# Refining an antibody against an ACB domain

The target is an ACB domain-containing protein from Flavobacteriia, and the binder is an antibody Fv. All structures and binding effects described here are predicted by computation, not measured in a laboratory.

Target sequence: MSDDSLLKERFNKAVKLALEMDTLPPDIMLEFYAYYKQATKGDDFSFNANQEQDLRSSFKYNAWMQLRGISPKKAQKEYIKLVEKYTNQKIS

Starting design: VH: QVQLVQSGAEVKKPGSSVKVSCKASGYTFTYYFMNWVRQAPGQGLEYLGIIDLYNDKTNYNEKFKGRVTITADKSTSTAYMELSSLRSEDTAVYYCARGKLTAVGMRYDIDVWGQGTMVTVSS VL: DVVMTQSPLSLPVTLGQPASISCRSSQSLVDDDGITLLYWFQQRPGQSPRRLIYQGSNRSSGVPDRFSGSGSGTDFTLKISRVEAEDVGVYYCMQGFQMPRTFGQGTKLEIK

A model of the two together, with the target as the first chain:
Amino acid sequence: MSDDSLLKERFNKAVKLALEMDTLPPDIMLEFYAYYKQATKGDDFSFNANQEQDLRSSFKYNAWMQLRGISPKKAQKEYIKLVEKYTNQKIS
Amino acid sequence: QVQLVQSGAEVKKPGSSVKVSCKASGYTFTYYFMNWVRQAPGQGLEYLGIIDLYNDKTNYNEKFKGRVTITADKSTSTAYMELSSLRSEDTAVYYCARGKLTAVGMRYDIDVWGQGTMVTVSS
Amino acid sequence: DVVMTQSPLSLPVTLGQPASISCRSSQSLVDDDGITLLYWFQQRPGQSPRRLIYQGSNRSSGVPDRFSGSGSGTDFTLKISRVEAEDVGVYYCMQGFQMPRTFGQGTKLEIK
Repeated sequence: MSDDSLLKERFNKAVKLALEMDTLPPDIMLEFYAYYKQATKGDDFSFNANQEQDLRSSFKYNAWMQLRGISPKKAQKEYIKLVEKYTNQKIS
Repeated sequence: QVQLVQSGAEVKKPGSSVKVSCKASGYTFTYYFMNWVRQAPGQGLEYLGIIDLYNDKTNYNEKFKGRVTITADKSTSTAYMELSSLRSEDTAVYYCARGKLTAVGMRYDIDVWGQGTMVTVSS
Repeated sequence: DVVMTQSPLSLPVTLGQPASISCRSSQSLVDDDGITLLYWFQQRPGQSPRRLIYQGSNRSSGVPDRFSGSGSGTDFTLKISRVEAEDVGVYYCMQGFQMPRTFGQGTKLEIK
């Protein structure tokens, strides 16, 4: 497998684990959000008005914008690190 | 071990108010949300509203805005729903339901329900 | 408000046979990440609702694999591959895309 294929496989595993995590403190949840969006959308900061009126939506957008310029590949690595940290699991 | 235990059944007269409690255990109360949903006898589910237990922000179904108030006591891990100006049509089982944010895009879910509280409104 | 429409409203099924419940939304429930914000709940007689499926197709912990959710955009299906006696109850779809949350009318599953 190429390094890019291995990274994508690890990212997909991380997403699967993250679906089952308990909700964490709001600042940590925003960190997960920001890296997830940067990993999947990069600097495409489109604001989706169709998304539910989320009681925290402005904080979400601001957290993502702070990662401007970070490559999706680097953001995938950071998201994997977050999931490993908060699940105490290694993702290989 | 996540548990939502609601207050007991109530019989109310039209024009009065009811306040239903929902005590949470087995998790960190202030990280989550609490939804309220009702079910009239033999009928479907109807959404009332939500509270963000971190910042106390609420969002109410417009159908009930002005009559419903959702609050919480963080020291006792208890959420409350108060419905005022009761009518016979408000006879229903009232449920609390925990709202969860996932670490995948902070998506909003309902995952755990209380046992329900029967509220009967009759003359 | 997003209108959720279920069919059928009553579903008599023979034990061991498959069952299929349809749910339609008045607008797409797919977010900008391609995630479907559609949920399925089971309510057994005399009980509170129990979540079966979240975010379109994910089975909740402890839900048997004979339950599956599928669908796209506005059309969603809950399938039970082999109905068992314990599956009797009312099934509700719910949208999580927009406030207020809205539910389908419910589908009552009964054994023939």

Residues are numbered sequentially along each chain, with the binder's labelled heavy or light. Heavy CDR3 fills the middle of the interface: its Ala103, Val104 and Met106 lie against a largely hydrophobic surface that includes target Leu19, Met29, Phe32 and Tyr33, while the backbone of heavy Leu101 hydrogen-bonds to target Thr23. Around this core, salt bridges join heavy Asp52 to target Arg56, light Asp33 to target Lys37, and light Arg101 to target Glu52.

Each round alters the working design, the best one so far, and only improvements carry forward.

Round 1. Heavy D52F with heavy M106L scores far below the starting design. Heavy Asp52 had paired with target Arg56, and heavy Met106 had nestled against target Met29, Leu30, Tyr33 and Lys60. The variant cannot be placed reliably, so the lost charge and the branched leucine both remain suspects.

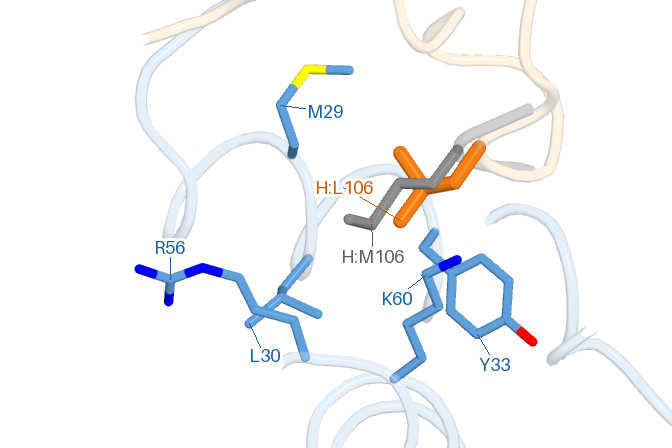
Heavy M106L is shown with the old side chain in gray, the new one in orange, and target Met29, Leu30, Tyr33, Arg56 and Lys60 in blue. Only one of the repeated predictions is pictured each time, with dashes for its possible hydrogen bonds; the text counts only contacts that most of the models share.

Round 2. Heavy R107L plus light R101N is computed to be unfavorable. Heavy Arg107 had only grazed target Gln51, whereas light Arg101 had bridged to target Glu52. Neither CDR3 replacement holds a contact, and leaving that glutamate without a positive partner may be the cost.

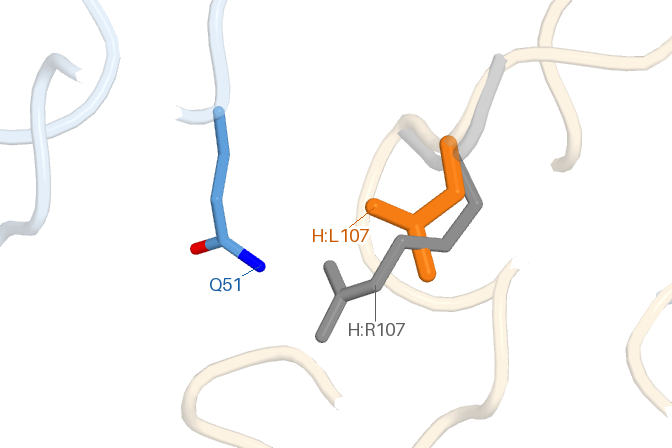
Heavy R107L near target Gln51.

Round 3. With heavy Y108N and light D33Y, the variant scores below the working design. The new tyrosine in light CDR1 trades the salt bridge to target Lys37 for hydrogen bonds to target Tyr33 and Glu52. Heavy position 108 has no stable contact either way, but could support its loop, so either substitution might be responsible.

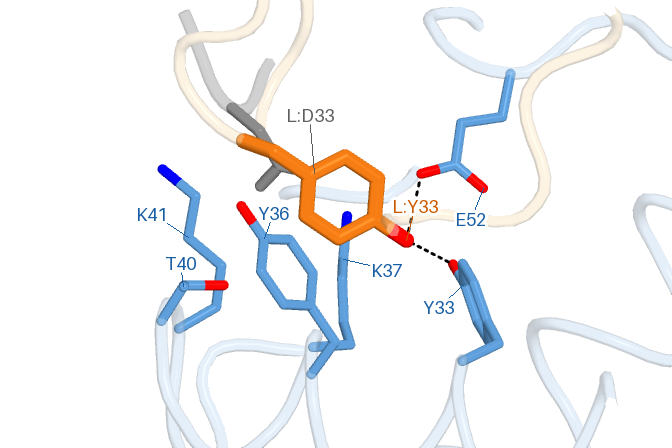
Light D33Y among target Tyr33, Tyr36, Lys37 and Glu52.

Round 4. Heavy I50R and light D33W together score below the working design. Heavy position 50, formerly just brushing target Leu55, gains a salt bridge to target Glu52. The tryptophan lies against target Tyr33, Lys37 and Lys41 but offers no charge pairing. A large ring may fit poorly here, though neither aromatic is tested alone.

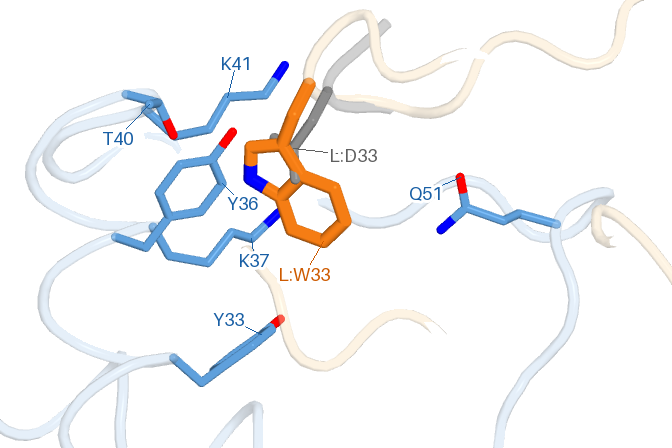
Light D33W beside target Tyr33, Lys37 and Lys41.

Round 5. Light F97L with light P100T scores about level with the working design. Light Phe97 had only skimmed target Asn50, Gln51 and Glu52, and leucine skims just the last. Light position 100 has no lasting contact in either form, so little seems to be at stake.

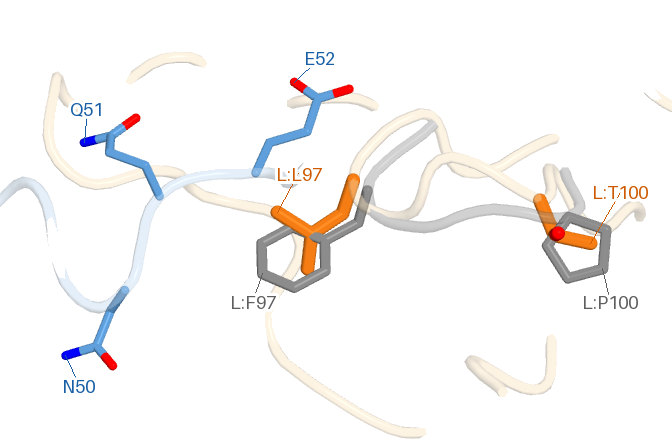
Light F97L and P100T with target Asn50, Gln51 and Glu52.

Round 6. Heavy N59S is computed to be neutral. The asparagine sits at the fringe by target Gln53 and Leu55, and the smaller, similarly polar serine keeps a faint touch on the leucine.

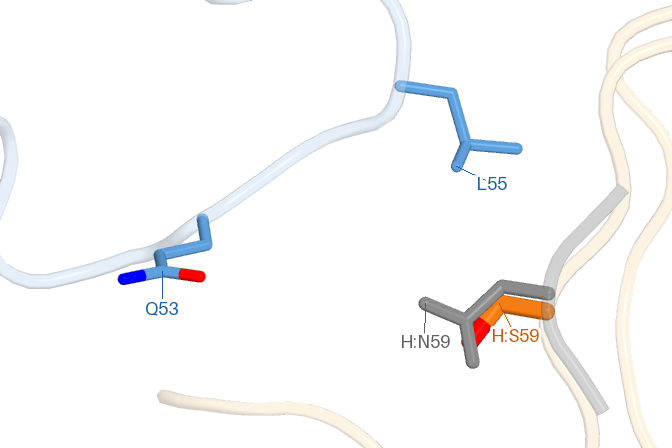
Heavy N59S near target Gln53 and Leu55.

Round 7. Heavy N55Y scores above the working design and is kept. Where asparagine had no consistent contact, the tyrosine reaches from heavy CDR2 to target Pro26, Arg56 and Phe59. An aromatic ring suits proline, phenylalanine and the flat face of arginine, so covering this patch probably explains the gain.

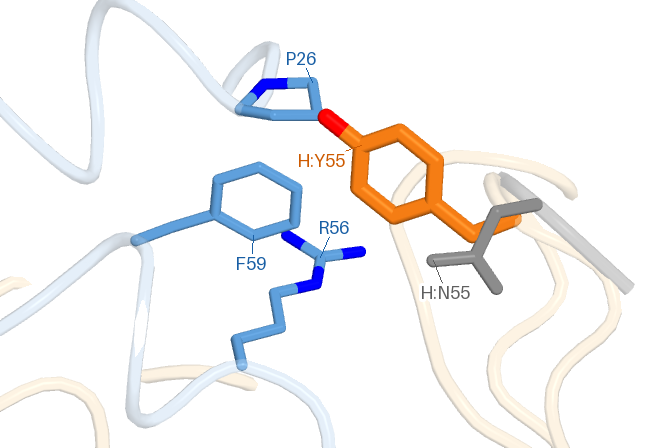
Heavy N55Y with target Pro26, Arg56 and Phe59.

Round 8. Heavy M106W leaves the prediction essentially unchanged. Like methionine, tryptophan rests on target Met29, Leu30, Tyr33, Arg56 and Lys60, though the backbone hydrogen bond to that lysine disappears. The site appears to accept extra bulk without rewarding it.

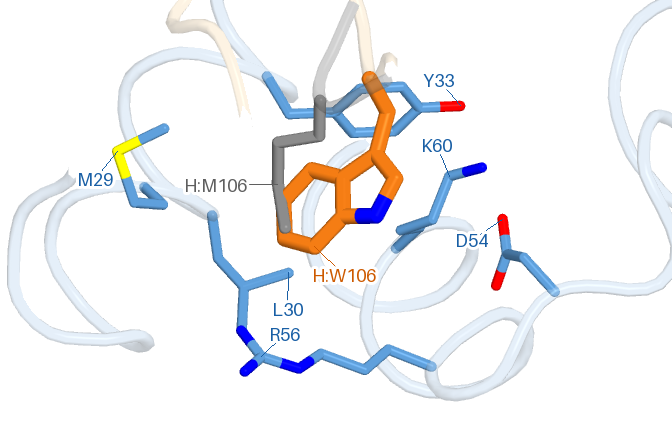
Heavy M106W among target Met29, Leu30, Tyr33, Arg56 and Lys60.

Round 9. Heavy R107K with light Q55I is computed to be favorable, and both carry forward. In the working design, heavy Arg107 had sat near the like charge of target Lys60, whereas the new lysine forms a salt bridge with target Glu52. Light position 55 only grazes target Leu19 before and after. Exchanging repulsion for attraction is a plausible reason, but the substitutions are not tested separately.

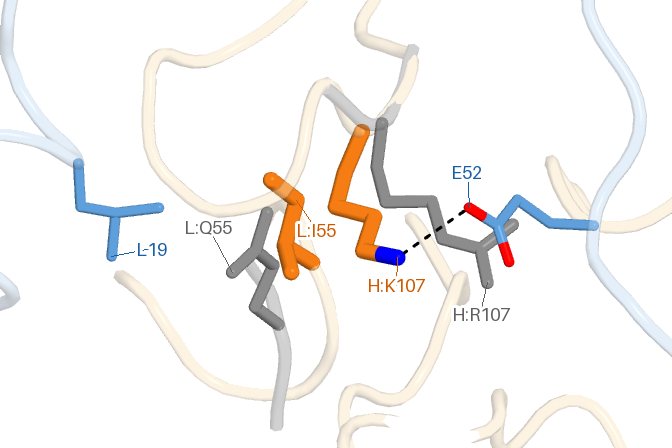
Heavy R107K and light Q55I with target Leu19 and Glu52.

Round 10. Heavy I50L plus heavy L101F scores below the working design. Heavy Leu50 settles more fully onto target Leu55. Heavy Phe101 still meets target Asp54 and Arg56 but loses the backbone hydrogen bond to target Thr23, suggesting that the ring shifts the loop.

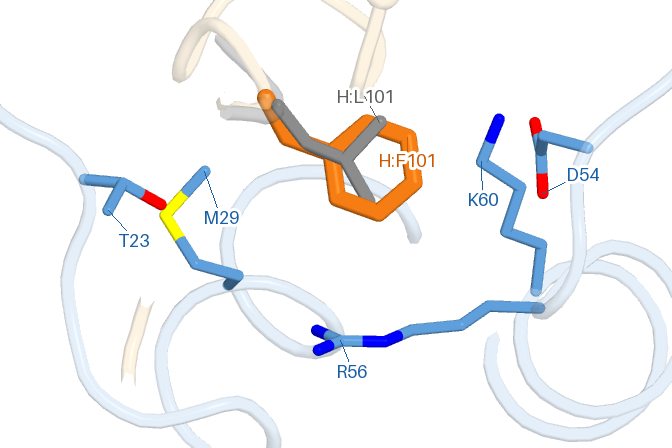
Heavy L101F with target Thr23, Met29, Asp54 and Arg56.

Round 11. Heavy Y32R with light M99V is computed to be strongly unfavorable. The arginine in heavy CDR1 stays against target Thr23 and adds a salt bridge to target Asp22. However, light position 99 gives up its backbone hydrogen bond and most of its contact with target Gln53, and heavy CDR3 loses contacts with target Met21, Thr23 and Arg56. The new charge pair apparently cannot offset this wider loosening.

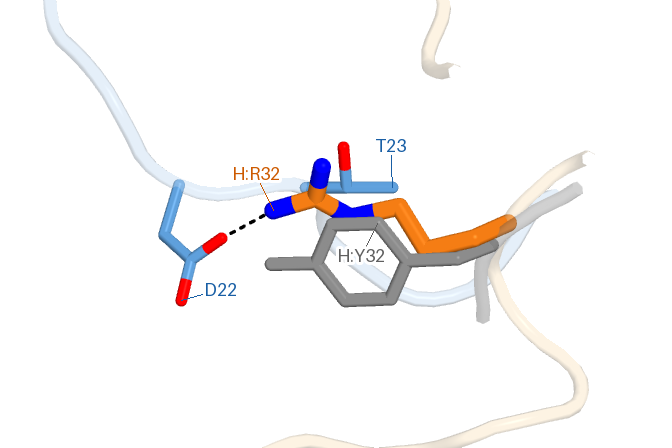
Heavy Y32R beside target Asp22 and Thr23.

Round 12. Light G34D and light F97I score on a par with the working design. Light position 34 makes no stable contact in either form. Light Phe97 by now engages target Gln51, Glu52 and Gln53, while isoleucine merely brushes target Asn50, so those edge contacts seem dispensable.

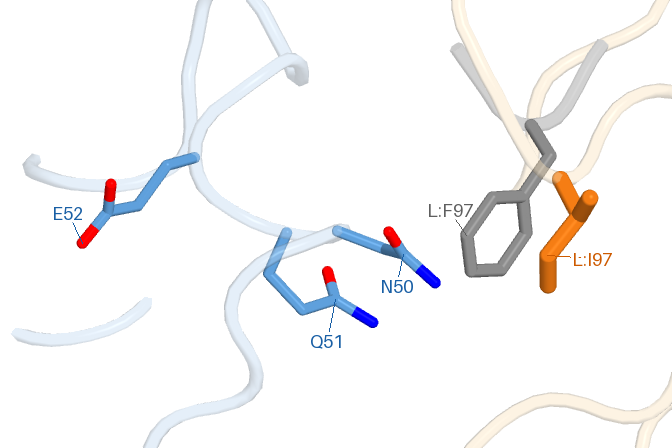
Light F97I near target Asn50, Gln51 and Glu52.

Round 13. Heavy F33L makes no clear computed difference. The phenylalanine had leaned on target Leu55 and Arg56, and leucine scarcely reaches the former. The hydrogen bond from heavy Leu101 to target Thr23 also goes. The contacts do not explain why these losses are tolerated.

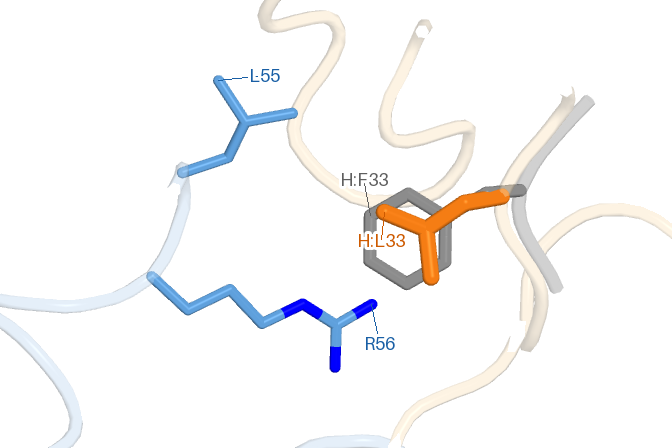
Heavy F33L beside target Leu55 and Arg56.

Round 14. Combining heavy Y32L and heavy Y54D scores below the working design. The replacements still touch target Thr23 and Pro26, respectively, but heavy Tyr55 leaves that proline and heavy CDR3 loses contacts with target Met21 and Thr23. The original rings may help seat their neighbors, and aspartate is a poor chemical match for proline.

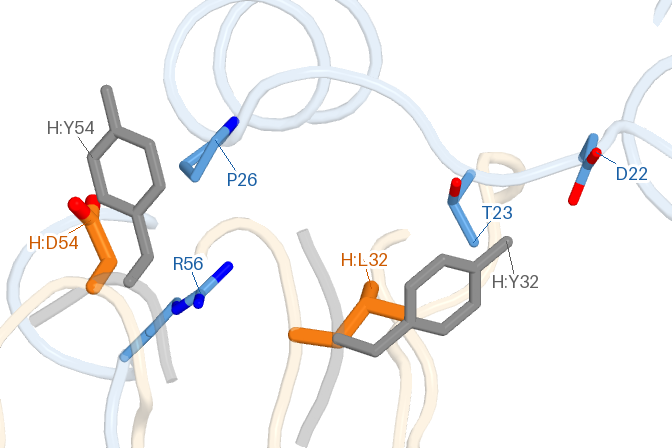
Heavy Y32L and Y54D with target Asp22, Thr23, Pro26 and Arg56.

Round 15. Light D33I is computed to be neutral. Isoleucine forfeits the salt bridge to target Lys37 but lies along target Tyr36, Lys37 and Lys41. Nonpolar packing seems able to replace the charge pair, so its loss alone is unlikely to explain rounds 3 and 4.

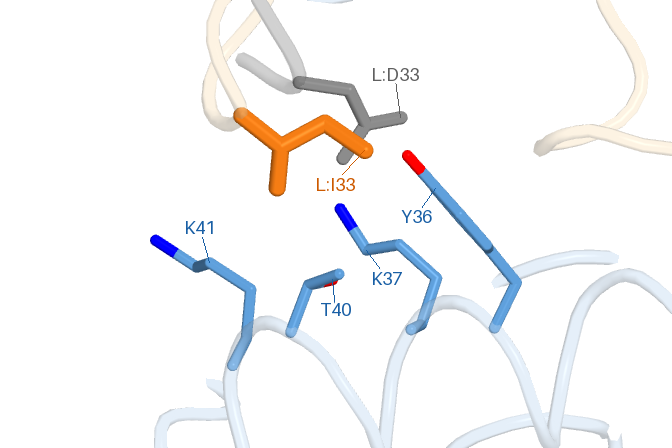
Light D33I among target Tyr36, Lys37, Thr40 and Lys41.

Round 16. Light R101K scores about the same as the working design. The arginine at this stage hydrogen-bonds to the backbone of target Gln53, and lysine holds no contact. With heavy Lys107 now partnering target Glu52, this position may matter less than it did in round 2.

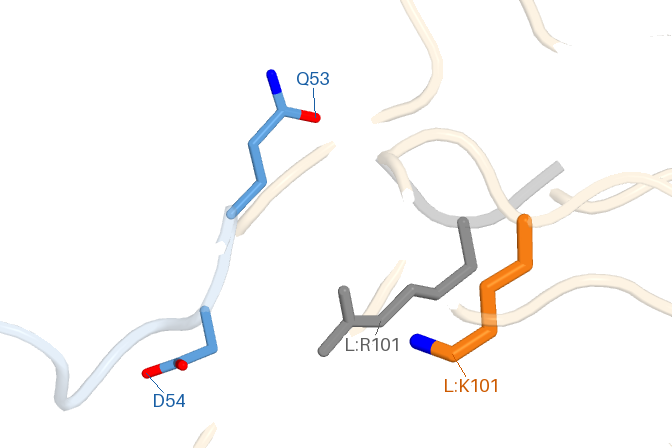
Light R101K near target Gln53 and Asp54.

Round 17. Heavy L101I with light D32S scores above the working design, and both are adopted. Isoleucine preserves the backbone hydrogen bond to target Thr23 while shifting its packing from target Asp54 and Arg56 to Thr23 and Met29. Light Ser32 keeps the backbone bond to target Lys41 and now bonds to target Gln51 through its backbone too. Heavy Lys100 also gains a hydrogen bond to the backbone of target Leu19. A less polar setting may suit the isoleucine, although either substitution could supply the benefit.

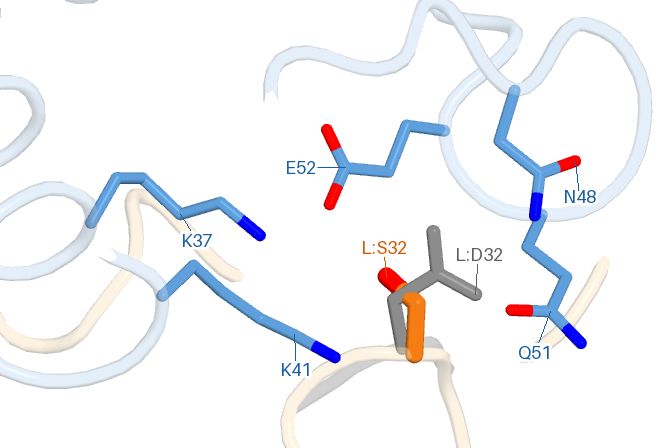
Light D32S with target Lys37, Lys41, Asn48 and Gln51.

Round 18. Heavy A103Y plus light F97S scores far below the working design. Alanine had tucked against target Met21 and Phe32. Tyrosine touches more, including target Ala18, Asp22, Leu24 and Met29, but the backbone bond to target Tyr79 vanishes, as do heavy-chain hydrogen bonds to target Leu19 and Thr23. Light Ser97 exchanges packing on target Gln51 for a backbone bond to target Gln53. The ring may be too large for its niche, though the serine could contribute to the drop.

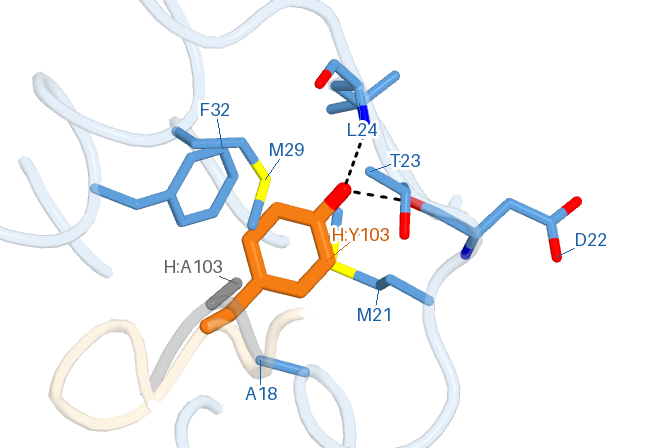
Heavy A103Y among target Ala18, Met21, Asp22, Leu24, Met29 and Phe32.

The best design overall comes from round 17 and scores far above the start, with a confidently predicted interface. It carries heavy N55Y, L101I and R107K, and light D32S and Q55I.

Final design: VH: QVQLVQSGAEVKKPGSSVKVSCKASGYTFTYYFMNWVRQAPGQGLEYLGIIDLYYDKTNYNEKFKGRVTITADKSTSTAYMELSSLRSEDTAVYYCARGKITAVGMKYDIDVWGQGTMVTVSS VL: DVVMTQSPLSLPVTLGQPASISCRSSQSLVDSDGITLLYWFQQRPGQSPRRLIYIGSNRSSGVPDRFSGSGSGTDFTLKISRVEAEDVGVYYCMQGFQMPRTFGQGTKLEIK

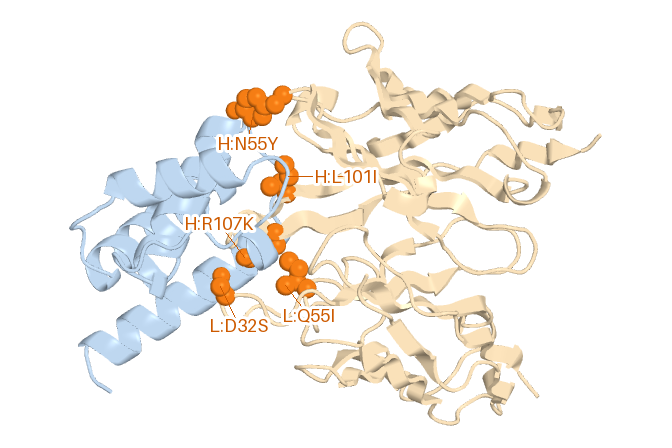
The whole final complex, with the target in pale blue, the binder in pale orange and side chains that differ from the start as orange spheres.

The predictions favor a hydrophobic heavy CDR3 seated closely enough for its backbone to bond with target Thr23 and Tyr79. That means isoleucine at heavy 101, a small residue at 103, valine at 104, and methionine or tryptophan at 106. The clearest single gain is tyrosine at heavy 55, covering target Pro26, Arg56 and Phe59. Around this core, the favored design keeps tyrosines at heavy 32 and 54, and pairs heavy Asp52 with target Arg56 and heavy Lys107, when introduced, with target Glu52. On the light chain, it has serine at 32, while either aspartate or isoleucine serves at 33.

The predictions argue against large rings at heavy 52, 101 and 103 or light 33, and against replacing the tyrosines at heavy 32 and 54, although these warnings all come from paired substitutions. They also suggest that extra contacts are a poor trade when they unseat heavy CDR3.